Mutations at the interface between a nanobody and a Bacillales hydrolase

The starting design was a 125-residue nanobody modelled against a hydrolase from Bacillales, resting mainly on the target's strands through CDR2 and CDR3. All structures and changes in binding described here were computed, not measured.

Target sequence: MGFDILLYGKDNTIVEFYELNQSLHNEIFNANKLWRSYQELRKMSEYYRTDEEYIGSSLINLIEDLKKYKMFISKNKQVEYQEFIDKISNPQIFKISVGSD

Starting nanobody: EVQLQASGGGFVQPGGSLRLSCAASGYLSGVLAIGWFRQAPGKEREFVSAIFVENGGLTYYADSVKGRFTISRDNSKNTVYLQMNSLRAEDTATYYCAPMHRLGSLRNERSYDYWGQGTQVTVSS

Co-folded model of the target and the binder:
């Protein structure tokens, strides 16, 4: 079981593979938190059934959603959460593909 | 739809080496990744290694095989290889390869389709 992210650079080359561990996913998509109000972020809420692509404005908006949502992330997950933001915010990344099963 | 066939299994002593082949019946267009899985008797099929088909050619390994197994691809032959070194008794299994067309979970067999027959690897003294 896993929640996988492929990071694509210019010319649609795969630059990196990143696995979002279940603990961080659960921290983000906790039932007691307001993630449903974040249009791009909420698309990743299903740990076992996500199939999304973020490119152009949707990637920019996802990154902004994650930045705004950071205030809801517990202190002990803040570093890992920020590392996720930093990874997909790398200026060499033009698209990400998100899959889970 | 592409069909993948694993071959190259056999008997080998502990510490030995084998090279498995995963041959495609056609071009790999539309295939995102090719994964190797193995199944020992009485156990679930488990992830071994995967390689992304397009440029970049990123590779991933299960912790149990990291440093001993190497996955590679020969573009001219539409073939993926699994070089298995420093083999151990616990590596004894039927090995399968399969394609992933859309990203699901790289380590999850459910994300792969068109499973062909496997090839038997037996590591025994």
């Amino acid at each position: 079981m896993g929640f996988d992210i492929l990071l694509y650079g210019k010319d649609n080359t795969i630059v990196e593979f990143y696995e979002l561990n279940q603990s961080l996913h659960n921290e983000i998509f906790n039932a007691n938190k307001l993630w449903r109000s974040y249009q791009e972020l909420r698309k990743m809420s299903e740990y076992y059934r996500t199939d999304e692509e973020y490119i152009g404005s949707s990637l920019i908006n996802l990154i902004e959603d994650l930045k705004k949502y950071k205030m809801f992330i517990s202190k002990n997950k803040q570093v890992e959460y920020q590392e996720f933001i930093d990874k997909i915010s790398n200026p060499q990344i033009f698209k990400i593909s998100v899959g889970s099963d | 739809e592409v069909q993948l066939q694993a071959s190259g299994g056999g008997f080998v002593q502990p510490g030995g080496s084998l090279r498995l082949s995963c041959a495609a019946s056609g071009y790999l267009s539309g295939v995102l990744a090719i994964g190797w899985f193995r199944q020992a008797p009485g156990k679930e099929r488990e992830f071994v290694s995967a390689i992304f088909v397009e440029n970049g050619g990123l590779t991933y390994y299960a912790d149990s095989v990291k440093g001993r197994f190497t996955i590679s691809r020969d573009n001219s032959k539409n073939t993926v290889y699994l070089q298995m070194n420093s083999l151990r008794a616990e590596d004894t299994a039927t090995y399968y390869c399969a394609p992933m067309h859309r990203l699901g979970s790289l380590r999850n067999e459910r994300s792969y389709d068109y499973w062909g027959q496997g090839t038997q690897v037996t590591v025994s003294s």

Residues are numbered sequentially along each chain, not by an antibody scheme. The nanobody's Leu32 (CDR1), Phe52 and Leu58 (CDR2), and Tyr60 (framework) covered a largely hydrophobic patch around target Leu6, Ile14 and Phe17. In CDR3, Leu103 lay across target residues 4–6 and 97–99, while Arg102 and Arg107 formed salt bridges with target Asp51 and Glu19, respectively.

In round 1, the CDR3 mutations L103A and S105G were predicted to weaken binding greatly. Leu103 had spanned the target's strands, and Ser105 had hydrogen bonded to the backbone of target Gly2. The variant had no reliable pose. Both mutations removed side-chain atoms from the interface, and their effects could not be separated.

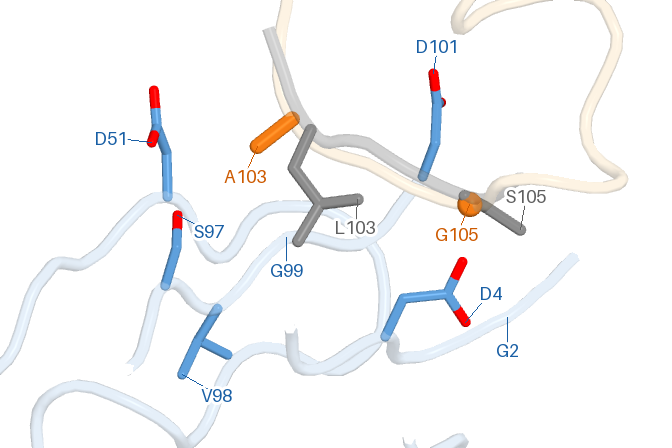
L103A and S105G near target Gly2, Asp4 and Ser97–Gly99, laid onto the earlier pose, with old side chains gray, new ones orange and target residues blue. Dashes in these pictures mark polar contacts in a single prediction; a bond that most other predictions lack is treated as absent in the text.

Round 2 combined L58N in CDR2 with R107K and S111I in CDR3, and underperformed badly in silico. Leu58 had rested against target Ile14 and Glu16, Arg107 had paired with Glu19, and Ser111 had hydrogen bonded to Asp101. The variant could not be placed with confidence, and any of these changes might have been responsible.

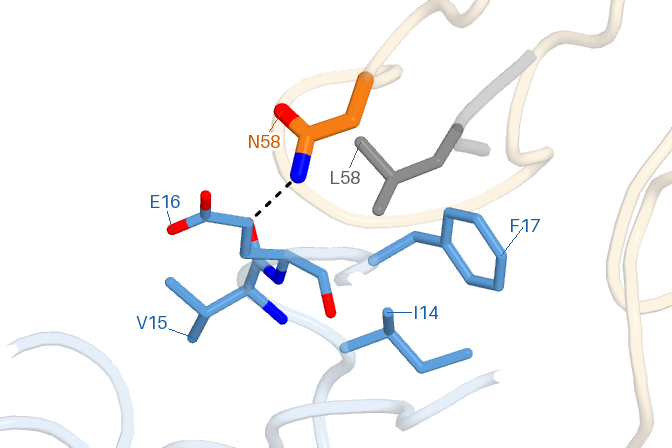
L58N beside target Ile14–Phe17.

F52I and L106Y, in round 3, gave a large predicted loss. Phe52 had contacted target Leu6, Ile14 and Phe17. Leu106, in CDR3, had also touched Phe17 while its backbone hydrogen bonded to target Asp4. No dependable pose emerged, perhaps because the hydrophobic surface had been reshaped in both loops at once.

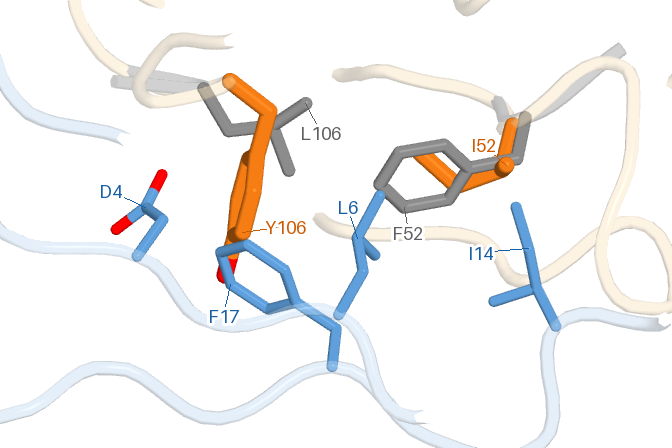
L106Y and F52I, laid onto the earlier pose, with target Asp4, Leu6, Ile14 and Phe17.

Round 4 introduced L58Y and the CDR3 mutation E109P, which together were expected to enhance affinity and became the running best. Where leucine had reached only target Ile14 and Glu16, the broader tyrosine lay along Ile14 through Phe17. The nanobody's Asn55 also gained contacts with target Asn12 and Thr13, although Phe52 lost Phe17. Position 109 made no lasting contact as either residue. Tyrosine was the more evident explanation, but proline might have helped by stiffening the loop.

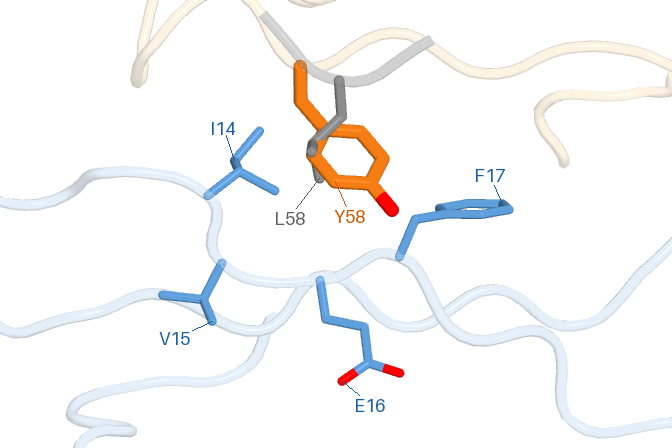
L58Y beside target Ile14–Phe17.

In round 5, S105G alone outperformed the running best in silico and was carried forward. The serine's bond to target Gly2 gave way to a hydrogen bond from the glycine backbone to Asp4. The nanobody's Arg102 gained bonds to target Ser100 and Asp101, and Gly104 switched its backbone partner from Ser100 to Asp101. Glycine's small size and flexibility probably let the loop settle differently. This also cast suspicion on L103A in round 1.

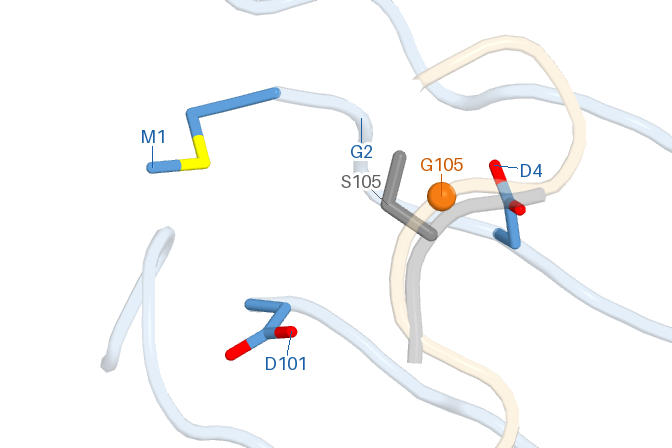
S105G with target Met1, Gly2, Asp4 and Asp101.

Tested by itself in round 6, F52I was predicted to be severely damaging. Phe52 had been lying against target Leu6 and Ile14, and the variant lacked a credible pose. Isoleucine is also hydrophobic, so the site appeared to need the reach or flat shape of the ring.

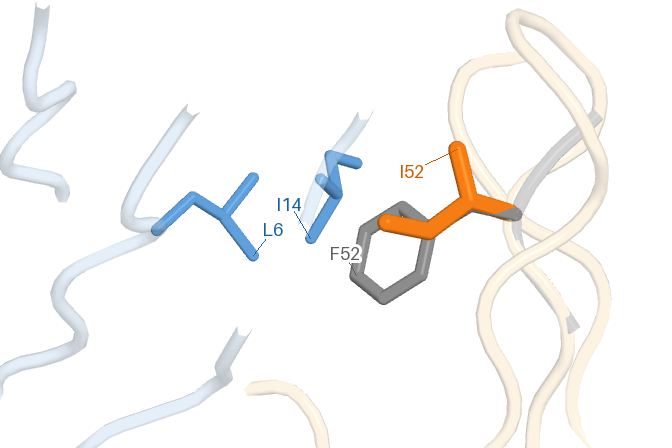
F52I, laid onto the earlier pose, with target Leu6 and Ile14.

Round 7 brought G105Y and a large predicted loss. The glycine backbone had bonded to target Asp4, whereas the tyrosine variant found no convincing placement. A bulky ring probably could not fit where the loop ran so close to the target.

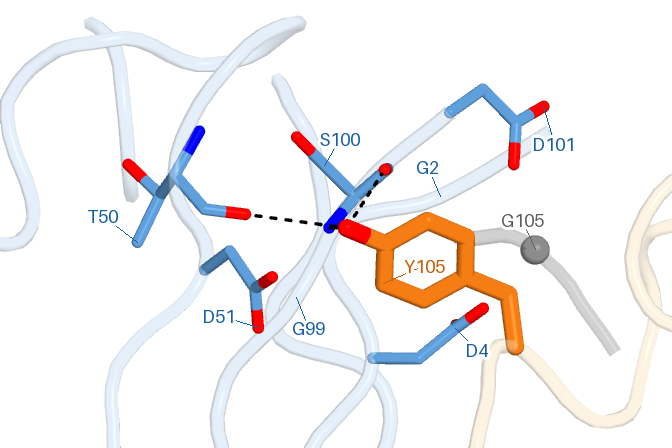
G105Y amid target Gly2, Asp4, Thr50, Asp51 and Gly99–Asp101.

Y58L and S111G, paired in round 8, were expected to reduce affinity sharply. Leucine kept contact with target Ile14, Glu16 and Phe17, but lost Val15 and a hydrogen bond that tyrosine had been making to the Phe17 backbone. Ser111 had only grazed target Asp101, and glycine made no persistent contact. This pointed toward the value of Tyr58, though a change in CDR3 flexibility could not be excluded.

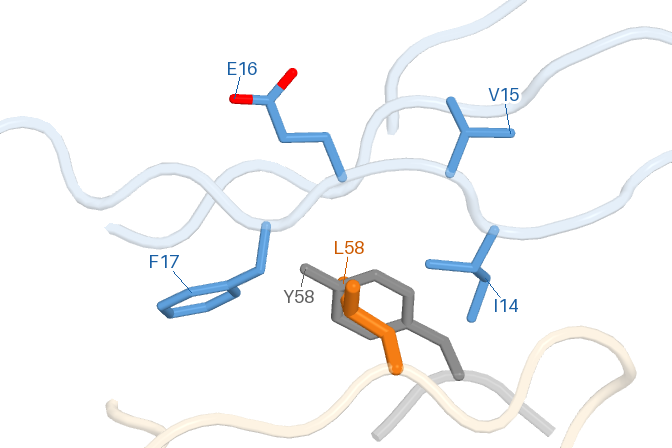
Y58L beside target Ile14–Phe17.

In round 9, R107G underperformed in silico. The salt bridge to target Glu19 disappeared, and glycine merely brushed target Met1. The charge pair therefore seemed useful, although the nanobody retained a pose without it.

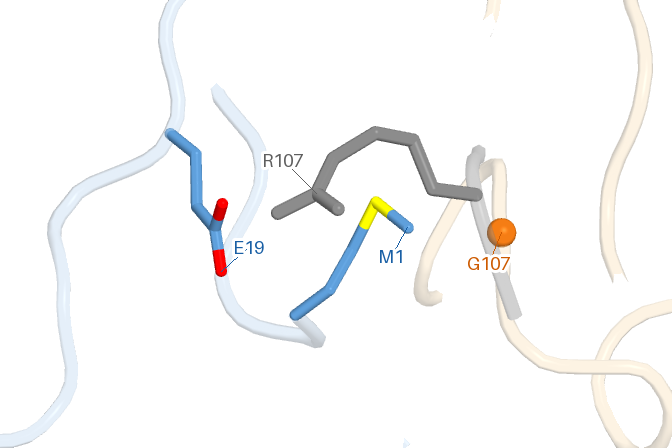
R107G with target Met1 and Glu19.

Round 10 tested L106R, which was predicted to weaken binding greatly. Leucine had leaned on target Phe17 with its backbone bonded to Asp4, and the variant yielded no reliable pose. Despite the acidic target residues nearby, this position apparently suited a compact hydrophobic side chain better than a long, charged one.

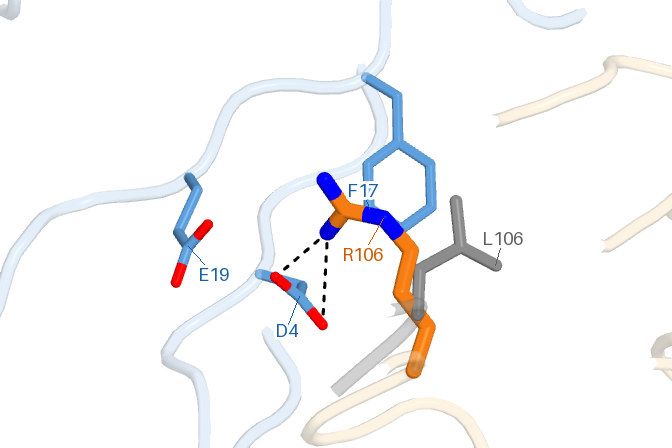
L106R with target Asp4, Phe17 and Glu19.

A large predicted loss followed Y58K in round 11. Tyrosine had covered target Ile14 through Phe17, and the lysine variant could not be confidently positioned. Any attraction to target Glu16 presumably failed to make up for the missing ring and hydrogen bond.

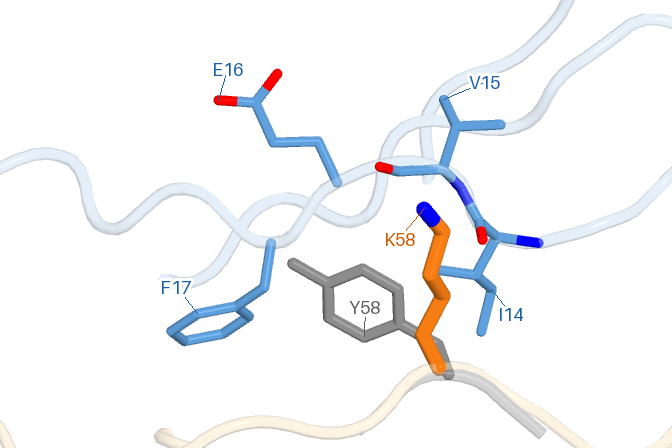
Y58K, laid onto the earlier pose, beside target Ile14–Phe17.

Round 12 changed CDR3 with L103A, G104Q and L106F, a combination predicted to be highly damaging. Ala103 only skimmed target Leu6 and Ser97, where leucine had also reached Asp4 and Gly99. Gln104 exchanged glycine's backbone bond to target Asp101 for a hydrogen bond to Ser97 and contact with Val98 and Gly99. Phe106 still met target Phe17 but lacked the backbone bond to Asp4. The new contacts seemingly did not replace the lost anchoring.

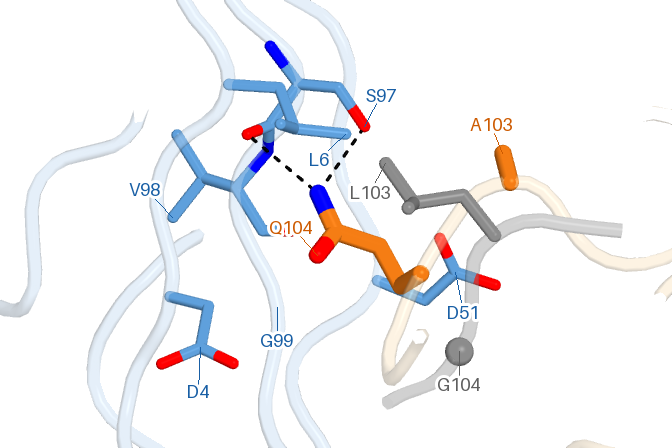
G104Q and L103A near target Asp4, Leu6 and Ser97–Gly99, with the old nanobody laid onto the new pose.

In round 13, G105T and L106I were expected to reduce affinity substantially. Both original residues had bonded to target Asp4 through their backbones, with Leu106 also touching Phe17. No trustworthy pose remained. Threonine and isoleucine branch close to the backbone, which may have prevented the loop from taking the required shape.

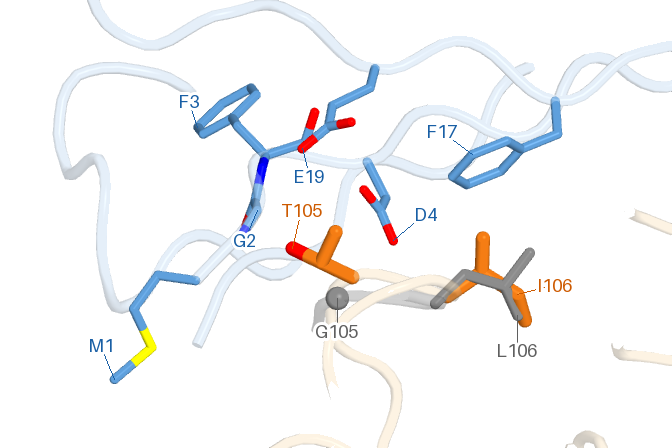
G105T and L106I, laid onto the earlier pose, with target Met1–Asp4, Phe17 and Glu19.

The CDR3 mutations R102T, L103Y and N108F of round 14 fell far short of the running best in silico. Threonine lost arginine's salt bridges to target Asp51 and Asp101 and its bond to the Ser100 backbone. Tyr103 hydrogen bonded to the backbone of target Asp4 and gained Val98, but lost Gly99. Phe108 spread from target Met1, asparagine's partner, onto Gly2, Asp4, Ser100 and Asp101. Extra aromatic contact apparently could not offset the losses, though no single mutation could be blamed.

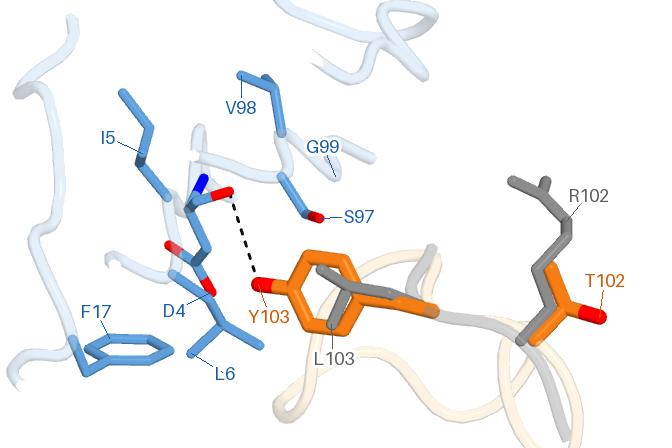
L103Y and R102T near target Asp4–Leu6, Phe17 and Ser97–Gly99, with the old nanobody laid onto the new pose.

Round 15 joined G56N in CDR2 with M100Q and H101R in CDR3. The set was predicted to be advantageous and became the running best. Glycine had scarcely reached target Thr13, whereas Asn56 lay against it and hydrogen bonded to the Ile14 backbone, a partner to which the nanobody's Asn55 lost its own backbone bond. An amide is well suited to an exposed strand edge. Nanobody positions 100 and 101 made no stable target contact before or after, but may have shaped CDR3, where Leu103 regained target Ile5 and Arg107 gained Phe17. The credit thus belonged to the set.

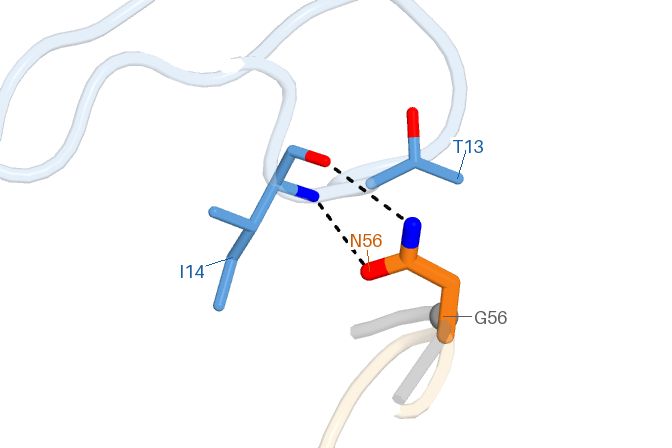
G56N beside target Thr13 and Ile14.

In round 16, N56G and G105D produced a large predicted loss. Asn56 had engaged target Thr13 and Ile14, and Gly105 had bonded to Asp4. The variant had no dependable pose. Since earlier designs had accommodated Gly56, the likelier cause was Asp105, which would add bulk and negative charge near target Asp4.

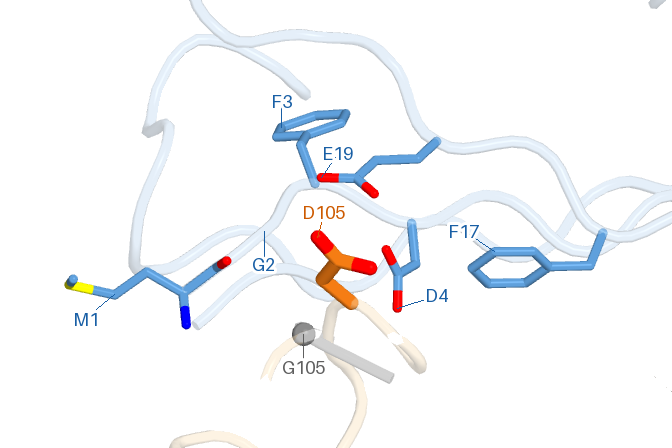
G105D, laid onto the earlier pose, with target Met1–Asp4, Phe17 and Glu19.

The best design overall came from round 15 and carried G56N, L58Y, M100Q, H101R, S105G and E109P. It had a confidently modelled interface and far outperformed the starting nanobody in silico.

Final nanobody: EVQLQASGGGFVQPGGSLRLSCAASGYLSGVLAIGWFRQAPGKEREFVSAIFVENNGYTYYADSVKGRFTISRDNSKNTVYLQMNSLRAEDTATYYCAPQRRLGGLRNPRSYDYWGQGTQVTVSS

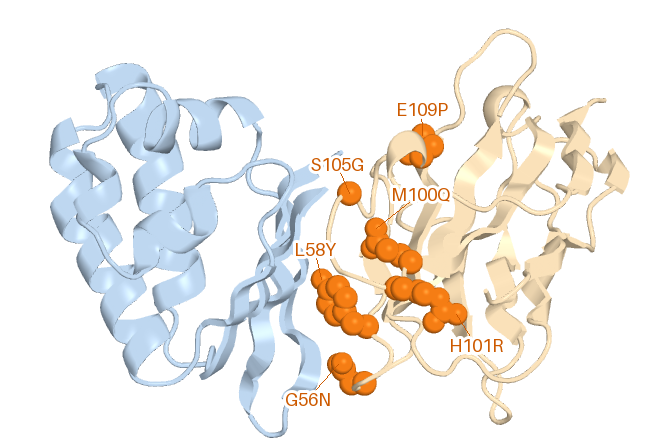
The final complex, with the target pale blue, the nanobody pale orange and side chains that differ from the start shown as orange spheres.

For this target, the predictions favored a CDR2 with aromatic side chains: Phe52 over target Leu6 and Ile14, and Tyr58 along Ile14 through Phe17. Asn56 beside the strand backbone fitted well, although it was never tested alone. In CDR3, they favored Leu103 across the strands, Gly105 and Leu106 with their backbones bonded to target Asp4, and Arg107 opposite Glu19. Arg102 was also retained, bonding in the final model to the backbones of target Thr50 and Ser100. The clearest changes to avoid were isoleucine at nanobody position 52, lysine at 58, tyrosine at 105, arginine at 106 and glycine at 107. Combined mutations also argued, less directly, against shrinking Leu103 or placing branched or acidic side chains at 105.